User: The target is a bacterial DUF167 domain-containing protein.

Target sequence: MLTIKVKVLTNTKEESIEQLSSGEYKIKTRSKPISGDANCSVIRIISKHFKVKERDISIKIGQRSNSKIVQIEDGIEK

Starting nanobody, numbered sequentially along the chain: DVQLQASGGGSVQAGGSLRLSCVASQNPSSMALIGWYRQVPGSQRERVALIIGDQASQAGSVEGRFTISRDNAKNSIYLQMNNLKPEDSAVYYCRAVKGKVYWGQGTQVTVSS

Predicted complex (target, then binder):
């Protein structure tokens, strides 16, 4: 089980993920702040970046915050 | 493109150790994610260990027995497997992500009781 720190910027024009330091990332999302859509977008962006399934990604801390602790769990790859 | 060459598999008795190696055609530090996966015939590939940045993690089923590591100077990724059990028998694959997913060809590990 592995965790990463994510700083989220919402309502952006473009979506992106940028590594800030070892284990810390900045995510830009078009989604509105403090919504289920923002958390889903964060999971999708992480999934595409690391090429892991969305079901293996969970937000452990900061569901309603721009600072999140995200867990990547053990999963089955096809 | 990234090429990955896995090696170090073999046959070992239960309780034994093996060290798998995966040589990459590029520096592993340039990859978003590096991992070891394993597959038993008839099953899906199972993630065994990951490295993201400077963090490493092993699956709960192998926690305390397997350790993933890397040596960036040798373009190599390792899986140290200790206290092997028959249920660890599988084909082991290294995997890297750099824009795309890249897989090694696999190396067979067989643990006999």
């Amino acid at each position: 089980m592995l965790t990463i720190k994510v700083k989220v910027l919402t309502n952006t024009k473009e979506e992106s993920i940028e590594q800030l330091s070892s284990g810390e990332y900045k995510i830009k999302t078009r989604s509105k702040p403090i919504s289920g859509d923002a958390n889903c977008s964060v999971i999708r962006i992480i999934s595409k970046h690391f090429k892991v399934k969305e079901r293996d990604i969970s937000i452990k801390i900061g569901q309603r915050s721009n600072s999140k602790i995200v867990q990547i769990e053990d999963g089955i790859e096809k | 493109d990234v090429q990955l060459q896995a090696s170090g598999g073999g046959s070992v008795q239960a309780g034994g150790s093996l060290r798998l190696s995966c040589v990459a055609s590029q520096n592993p530090s340039s990859m978003a994610l590096i991992g070891w996966y394993r597959q038993v015939p008839g099953s899906q590939r199972e993630r065994v260990a990951l490295i993201i940045g400077d963090q490493a993690s092993q699956a709960g089923s192998v926690e305390g027995r397997f350790t993933i590591s890397r040596d960036n100077a040798k373009n190599s990724i390792y899986l140290q497997m200790n206290n092997l059990k028959p249920e660890d028998s599988a084909v082991y694959y290294c995997r890297a992500v750099k824009g795309k997913v890249y897989w090694g060809q696999g190396t067979q590990v067989t643990v006999s009781s």

Advisor: All structures and changes in binding described here are computed predictions, not measurements.

User: What does mutating the nanobody's leucine 33 to phenylalanine do?

Advisor: It is predicted to diminish binding sharply. Leu33, in CDR1, rests against the target's Phe50, and the mutant yields no reliable bound model. The larger ring may not fit there.

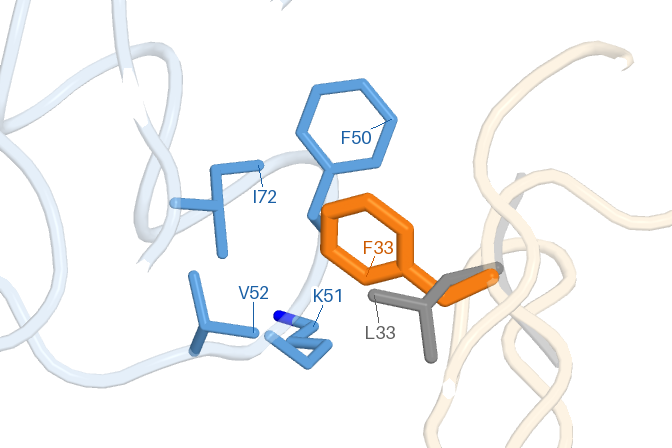
Leucine 33 to phenylalanine, overlaid on the earlier pose near target Phe50, with the old side chain gray, the new one orange and target residues blue. Throughout, dashed lines are the polar contacts of just the one model drawn; some don't hold up in repeat predictions, and the text doesn't count them.

User: What about arginine 95 to lysine?

Advisor: Predicted affinity increases, making this the incumbent, the best design so far. In CDR3, Arg95 hydrogen-bonds to the backbone of target Lys51 and forms a salt bridge with Glu77. Lys95 pairs with target Asp74 instead. A positive charge suits this acidic stretch, but the switch does not clearly explain the gain.

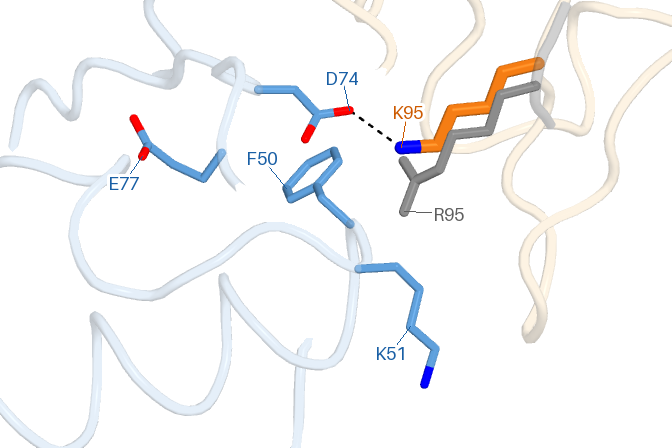
Arginine 95 to lysine, with target Lys51, Asp74 and Glu77.

User: And isoleucine 52 to asparagine with lysine 100 to leucine?

Advisor: The pair is computed to be strongly unfavorable. Ile52, in CDR2, sits against target Leu2, Phe50 and Ile72, while CDR3's Lys100 only grazes target Lys51. No dependable complex emerges. A polar amide may suit that hydrophobic patch poorly, though the mutations are not separated.

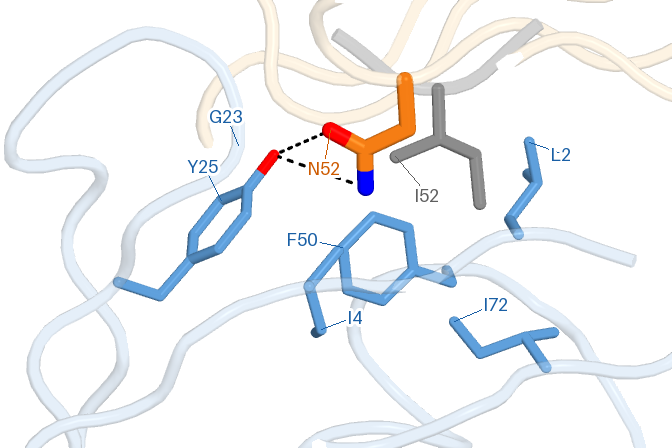
Isoleucine 52 to asparagine, with target Leu2, Phe50 and Ile72.

User: How does serine 57 to glycine fare alongside valine 101 to threonine?

Advisor: This candidate is predicted to boost binding and becomes the incumbent. Ser57 lies against target Leu2 and Val101 against Lys51, whereas their replacements only brush the target. The nanobody's Arg47 also loses contact with target Asp74. These lighter contacts do not explain the gain, and neither mutation can be credited alone.

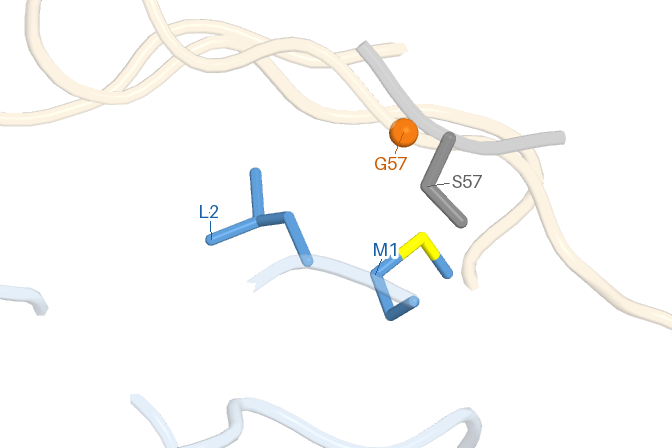
Serine 57 to glycine, with target Met1 and Leu2.

User: What happens with isoleucine 52 to tryptophan and aspartate 54 to serine?

Advisor: Predicted affinity decreases steeply. In the incumbent, Ile52 nestles among target Leu2, Ile4, Tyr25 and Phe50, and Asp54 hydrogen-bonds to target Ser22 through both backbone and side chain. The mutant's placement is uncertain. Tryptophan could crowd the patch, and serine could weaken the hold on Ser22.

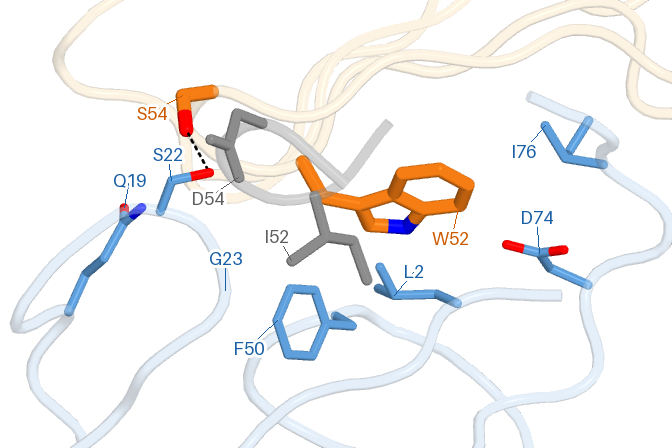
Isoleucine 52 to tryptophan and aspartate 54 to serine, with target Leu2, Ser22 and Phe50.

User: Suppose isoleucine 52 goes to serine and glycine 53 to asparagine?

Advisor: That is predicted to diminish binding greatly. Ser52 keeps target Leu2 but loses Ile4, Tyr25 and Phe50. Asn53 hydrogen-bonds to target Gln19, which glycine only skims. The new bond probably cannot repay the lost hydrophobic contact.

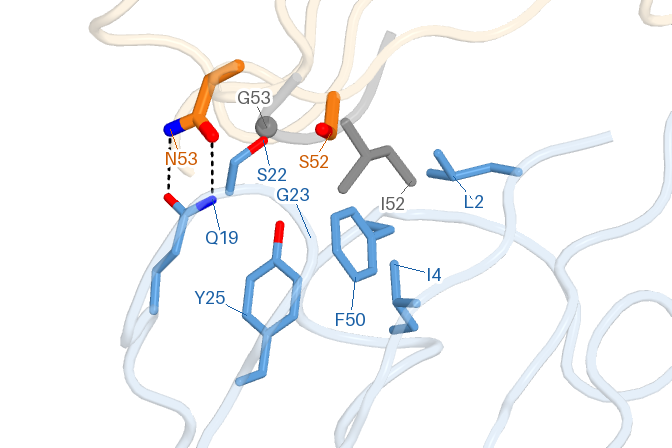
Isoleucine 52 to serine and glycine 53 to asparagine, with target Leu2, Gln19, Tyr25 and Phe50.

User: What about aspartate 54 to leucine?

Advisor: The mutation is computed to be unfavorable. Leucine still touches target Ser22, but the hydrogen bonds to it disappear, and the nanobody's Leu33 loses target Phe50. Despite gains elsewhere, including a hydrogen bond from Gln55 to target Thr3, the Ser22 loop seems to prefer a polar partner.

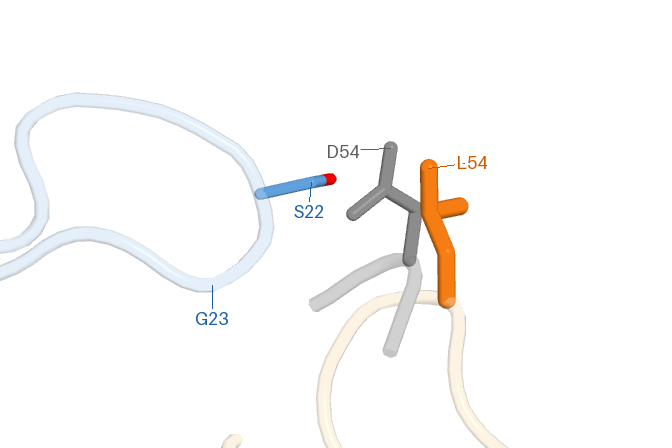
Aspartate 54 to leucine, with target Ser22 and Gly23.

User: And alanine 32 to tryptophan with glycine 57 to methionine?

Advisor: Predicted affinity decreases markedly. Ala32, in CDR1, meets the target's helix at His49 and Phe50, while Gly57 lies lightly beside Met1 and Leu2. No trustworthy pose results, perhaps because one or both sites lack room for the added bulk.

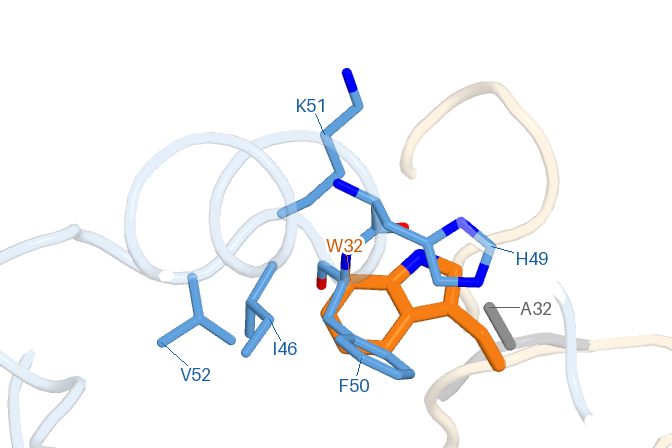
Alanine 32 to tryptophan, overlaid on the earlier pose near target His49 and Phe50.

User: How about alanine 32 to methionine with isoleucine 51 to tryptophan?

Advisor: These are computed to be highly unfavorable together. Met32 keeps alanine's contacts with target His49 and Phe50. Ile51 just reaches target Leu2, and Trp51 has no consistent target contact. Tryptophan might disturb CDR2, but the contacts leave the loss unexplained.

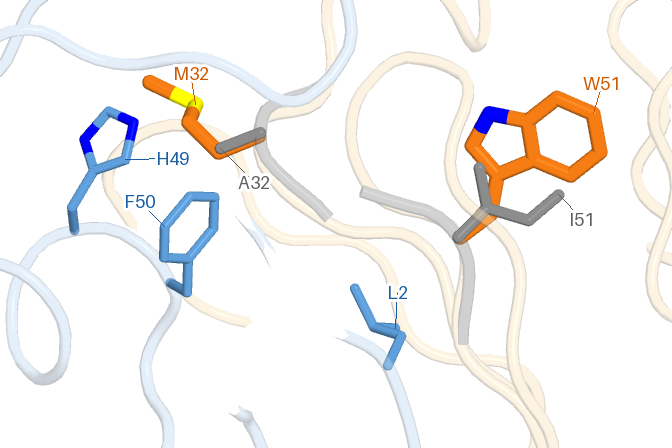
Alanine 32 to methionine and isoleucine 51 to tryptophan, with target Leu2, His49 and Phe50.

User: What do glycine 53 to tyrosine and threonine 101 to phenylalanine do?

Advisor: They are predicted to diminish binding severely. Gly53 skims target Gln19, Ser22, Gly23 and Tyr25, and Thr101 grazes Lys51. With both rings added, the model finds no convincing arrangement, so light contact need not mean spare room.

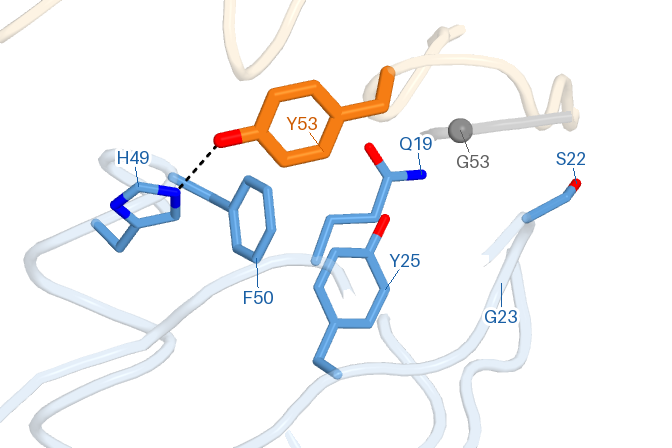
Glycine 53 to tyrosine, with target Gln19, Ser22, Gly23 and Tyr25.

User: And glutamine 58 to glutamate with lysine 95 to arginine?

Advisor: Predicted affinity is essentially unchanged, and the incumbent stays. Either residue at 58 only brushes target Met1 and Asp74. In the current model Lys95 bonds to target Glu77 and the Lys51 backbone, and arginine does likewise. Both positive side chains seem workable here, so lysine's earlier advantage may depend on context.

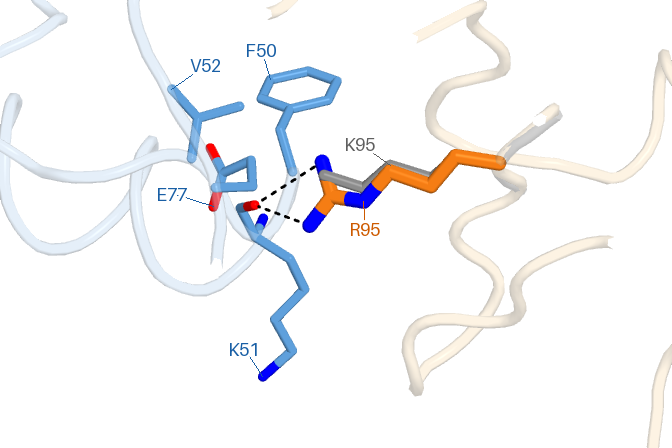
Lysine 95 to arginine, with target Lys51 and Glu77.

User: What about leucine 50 to glutamine?

Advisor: A large decrease in affinity is predicted. Leu50, in CDR2, contacts target Met1, while glutamine shifts to Leu2, and the nanobody's Asp54 loses its backbone hydrogen bond to Ser22. A polar group on this hydrophobic surface may unsettle the loop.

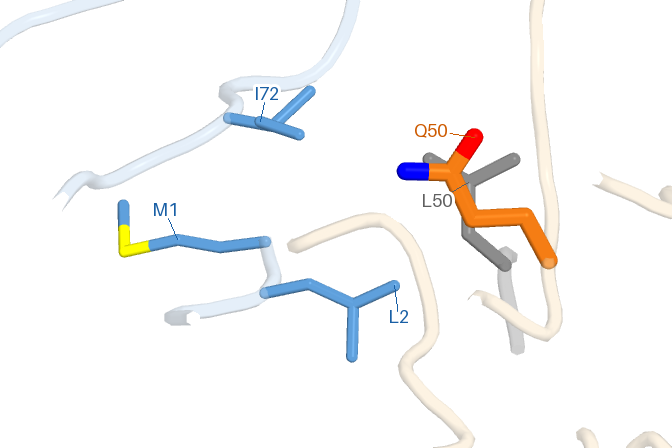
Leucine 50 to glutamine, with target Met1, Leu2 and Ile72.

User: How does isoleucine 52 to leucine fare with glycine 53 to histidine?

Advisor: The combination is computed to be very unfavorable. Leu52 retains target Leu2 and Phe50 but loses Ile4 and Tyr25. His53 presses against target Gln19, Tyr25 and Phe50 and hydrogen-bonds to Tyr25, yet Asp54's backbone bond to Ser22 is lost. The new contacts may come at the cost of CDR2's seating.

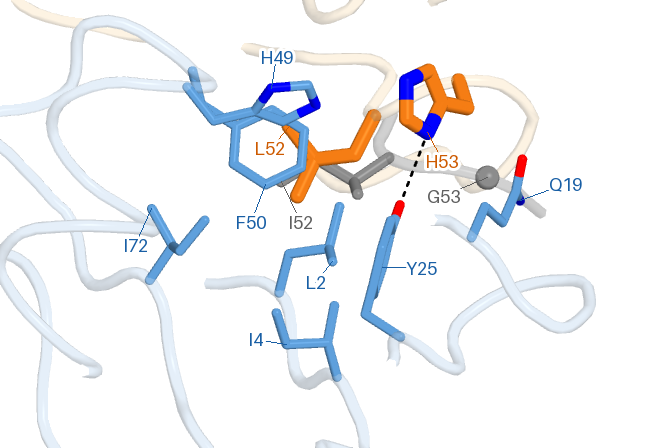
Isoleucine 52 to leucine and glycine 53 to histidine, with target Ile4, Gln19, Tyr25 and Phe50.

User: And aspartate 54 to glutamate with glutamine 58 to glutamate?

Advisor: Predicted affinity decreases substantially. Glu54 keeps the backbone hydrogen bond to target Ser22 but loses the side-chain one, while Glu58's backbone gains a bond to target Asp74. Since Glu58 appears earlier in a neutral candidate, the longer side chain at 54 is the likelier cause.

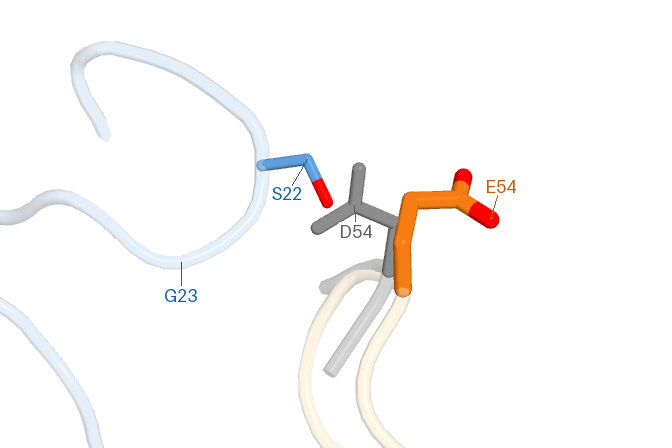
Aspartate 54 to glutamate, with target Ser22 and Gly23.

User: What happens with glutamine 55 to arginine and alanine 56 to threonine?

Advisor: The pair is predicted to boost binding and is carried into a new incumbent. Where Gln55 makes only glancing contact, Arg55 lies along target Leu2 and Gly23 and hydrogen-bonds to Thr3's backbone and side chain. That plausibly outweighs the like charge of nearby target Lys5. Position 56 stays peripheral, though its share is not isolated, and the nanobody's Arg47 gains contact with target Asp56.

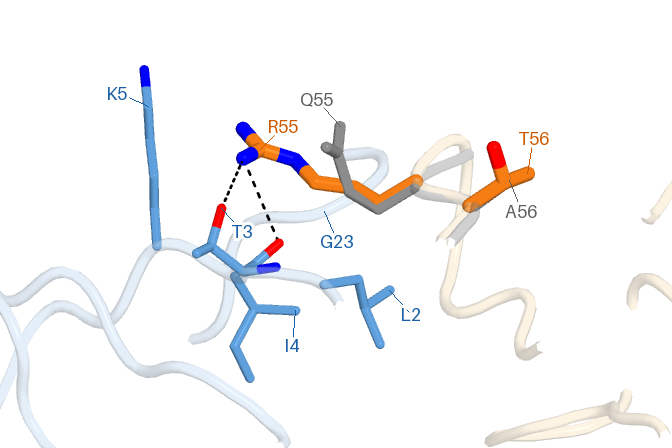
Glutamine 55 to arginine and alanine 56 to threonine, with target Leu2, Thr3, Lys5 and Gly23.

User: What about alanine 59 to methionine and glycine 99 to serine?

Advisor: They are computed to be strongly unfavorable. Met59 leans on target Asp74, which alanine only grazes, and position 99 still just brushes Lys51. The nanobody's Arg47 gains a salt bridge with target Glu77 but loses close contact with Met1 and Asp56, and Leu50 also loses Met1. Added bulk may be displacing these neighbors.

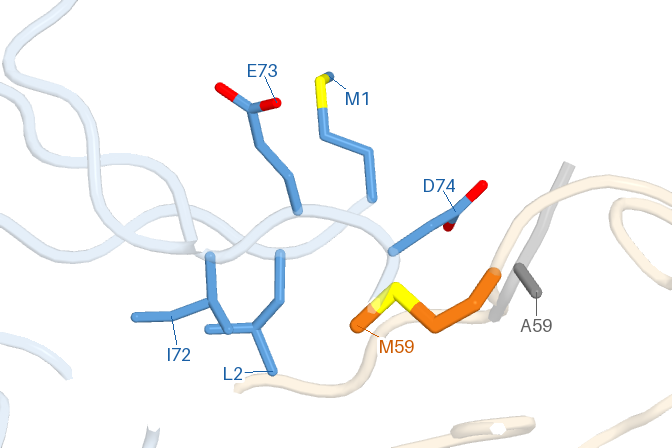
Alanine 59 to methionine, with target Met1 and Asp74.

User: And aspartate 54 to threonine with arginine 55 to aspartate?

Advisor: This candidate is predicted to diminish binding heavily. Thr54 lacks the side-chain hydrogen bond to target Ser22, and Asp55 loses arginine's bonds to Thr3. Framework Tyr37 and Gln44 also lose target Glu77 and Ile76, respectively. An acid near target Lys5 looks attractive, but apparently cannot offset these losses.

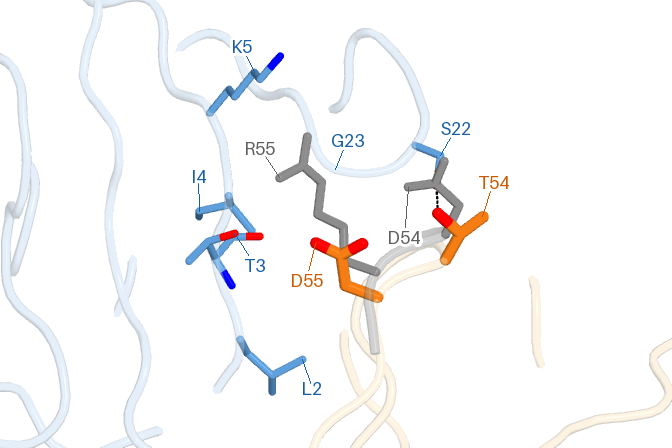
Aspartate 54 to threonine and arginine 55 to aspartate, with target Thr3, Lys5 and Ser22.

User: How does leucine 50 to methionine fare?

Advisor: Predicted affinity decreases. Leu50 now contacts target Met1 and Ile72. Methionine keeps Ile72 but trades Met1 for Leu2, and the nanobody's Arg47 loses close contact with target Met1, Asp56 and Gly75. The penalty is milder than glutamine's, suggesting that both hydrophobicity and leucine's shape matter.

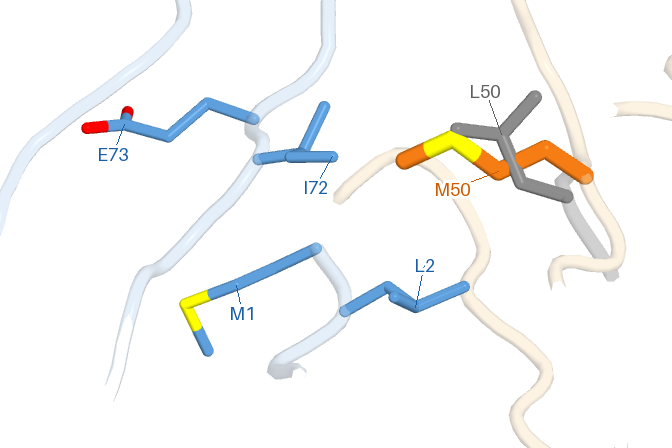
Leucine 50 to methionine, with target Met1, Leu2 and Ile72.

User: What about glycine 53 to lysine with glycine 57 to asparagine?

Advisor: The predicted result is a large decrease in affinity. Gly53 sits close to the target's Ser22 loop and Gly57 beside Met1 and Leu2, and the mutant has no credible docked structure. Side chains may crowd these spots or restrict CDR2's backbone.

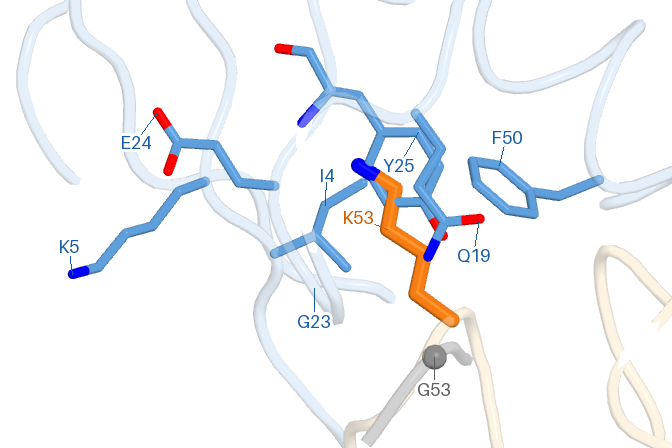
Glycine 53 to lysine, overlaid on the earlier pose near target Gln19, Gly23 and Tyr25.

User: Which design is best overall?

Advisor: It is the incumbent carrying arginine 95 to lysine, serine 57 to glycine, valine 101 to threonine, glutamine 55 to arginine and alanine 56 to threonine. Its predicted affinity is far above the starting nanobody's, and its interface is modelled with confidence.

Final sequence: DVQLQASGGGSVQAGGSLRLSCVASQNPSSMALIGWYRQVPGSQRERVALIIGDRTGQAGSVEGRFTISRDNAKNSIYLQMNNLKPEDSAVYYCKAVKGKTYWGQGTQVTVSS

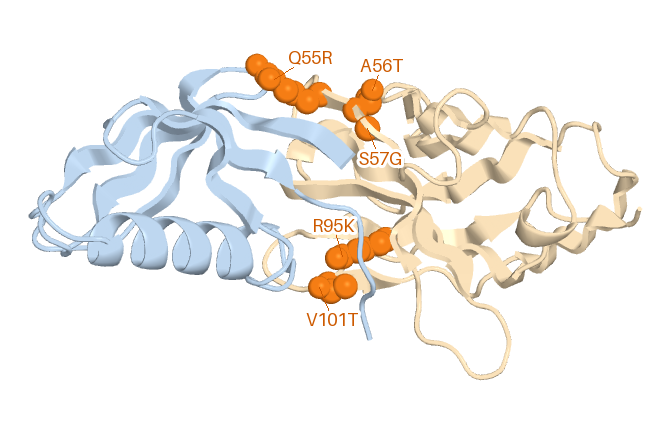
The final complex, with the target pale blue, the nanobody pale orange and side chains that differ from the start as orange spheres.

User: What does this target want from a binder?

Advisor: The predictions favor well-fitted aliphatic side chains on its hydrophobic face: Ile52 against target Leu2, Ile4, Tyr25 and Phe50, Leu50 against Met1 and Ile72, and Ala32, Leu33 and Val97 around Phe50. Beside that face, they favor the short, hydrogen-bonding Asp54 for target Ser22 and the long Arg55 for Thr3.

The target's acidic residues are met by positive charges, with Lys95 pairing with Glu77 and Arg47 with Asp56. Framework Tyr37, Gln44, Arg45, Arg47, Gly60 and Trp103 hold the target's tail from Glu73 to Glu77, although no candidate mutates them.

The predictions argue against phenylalanine at 33, glutamine or methionine at 50, and replacing Asp54. Candidates that change Ile52 or enlarge Ala32, Gly53, Gly57 or Ala59 also fare badly, but each carries a second mutation, so that advice is less certain. Overall, the predictions favor preserving CDR2's close fit over adding bulk to gain contacts.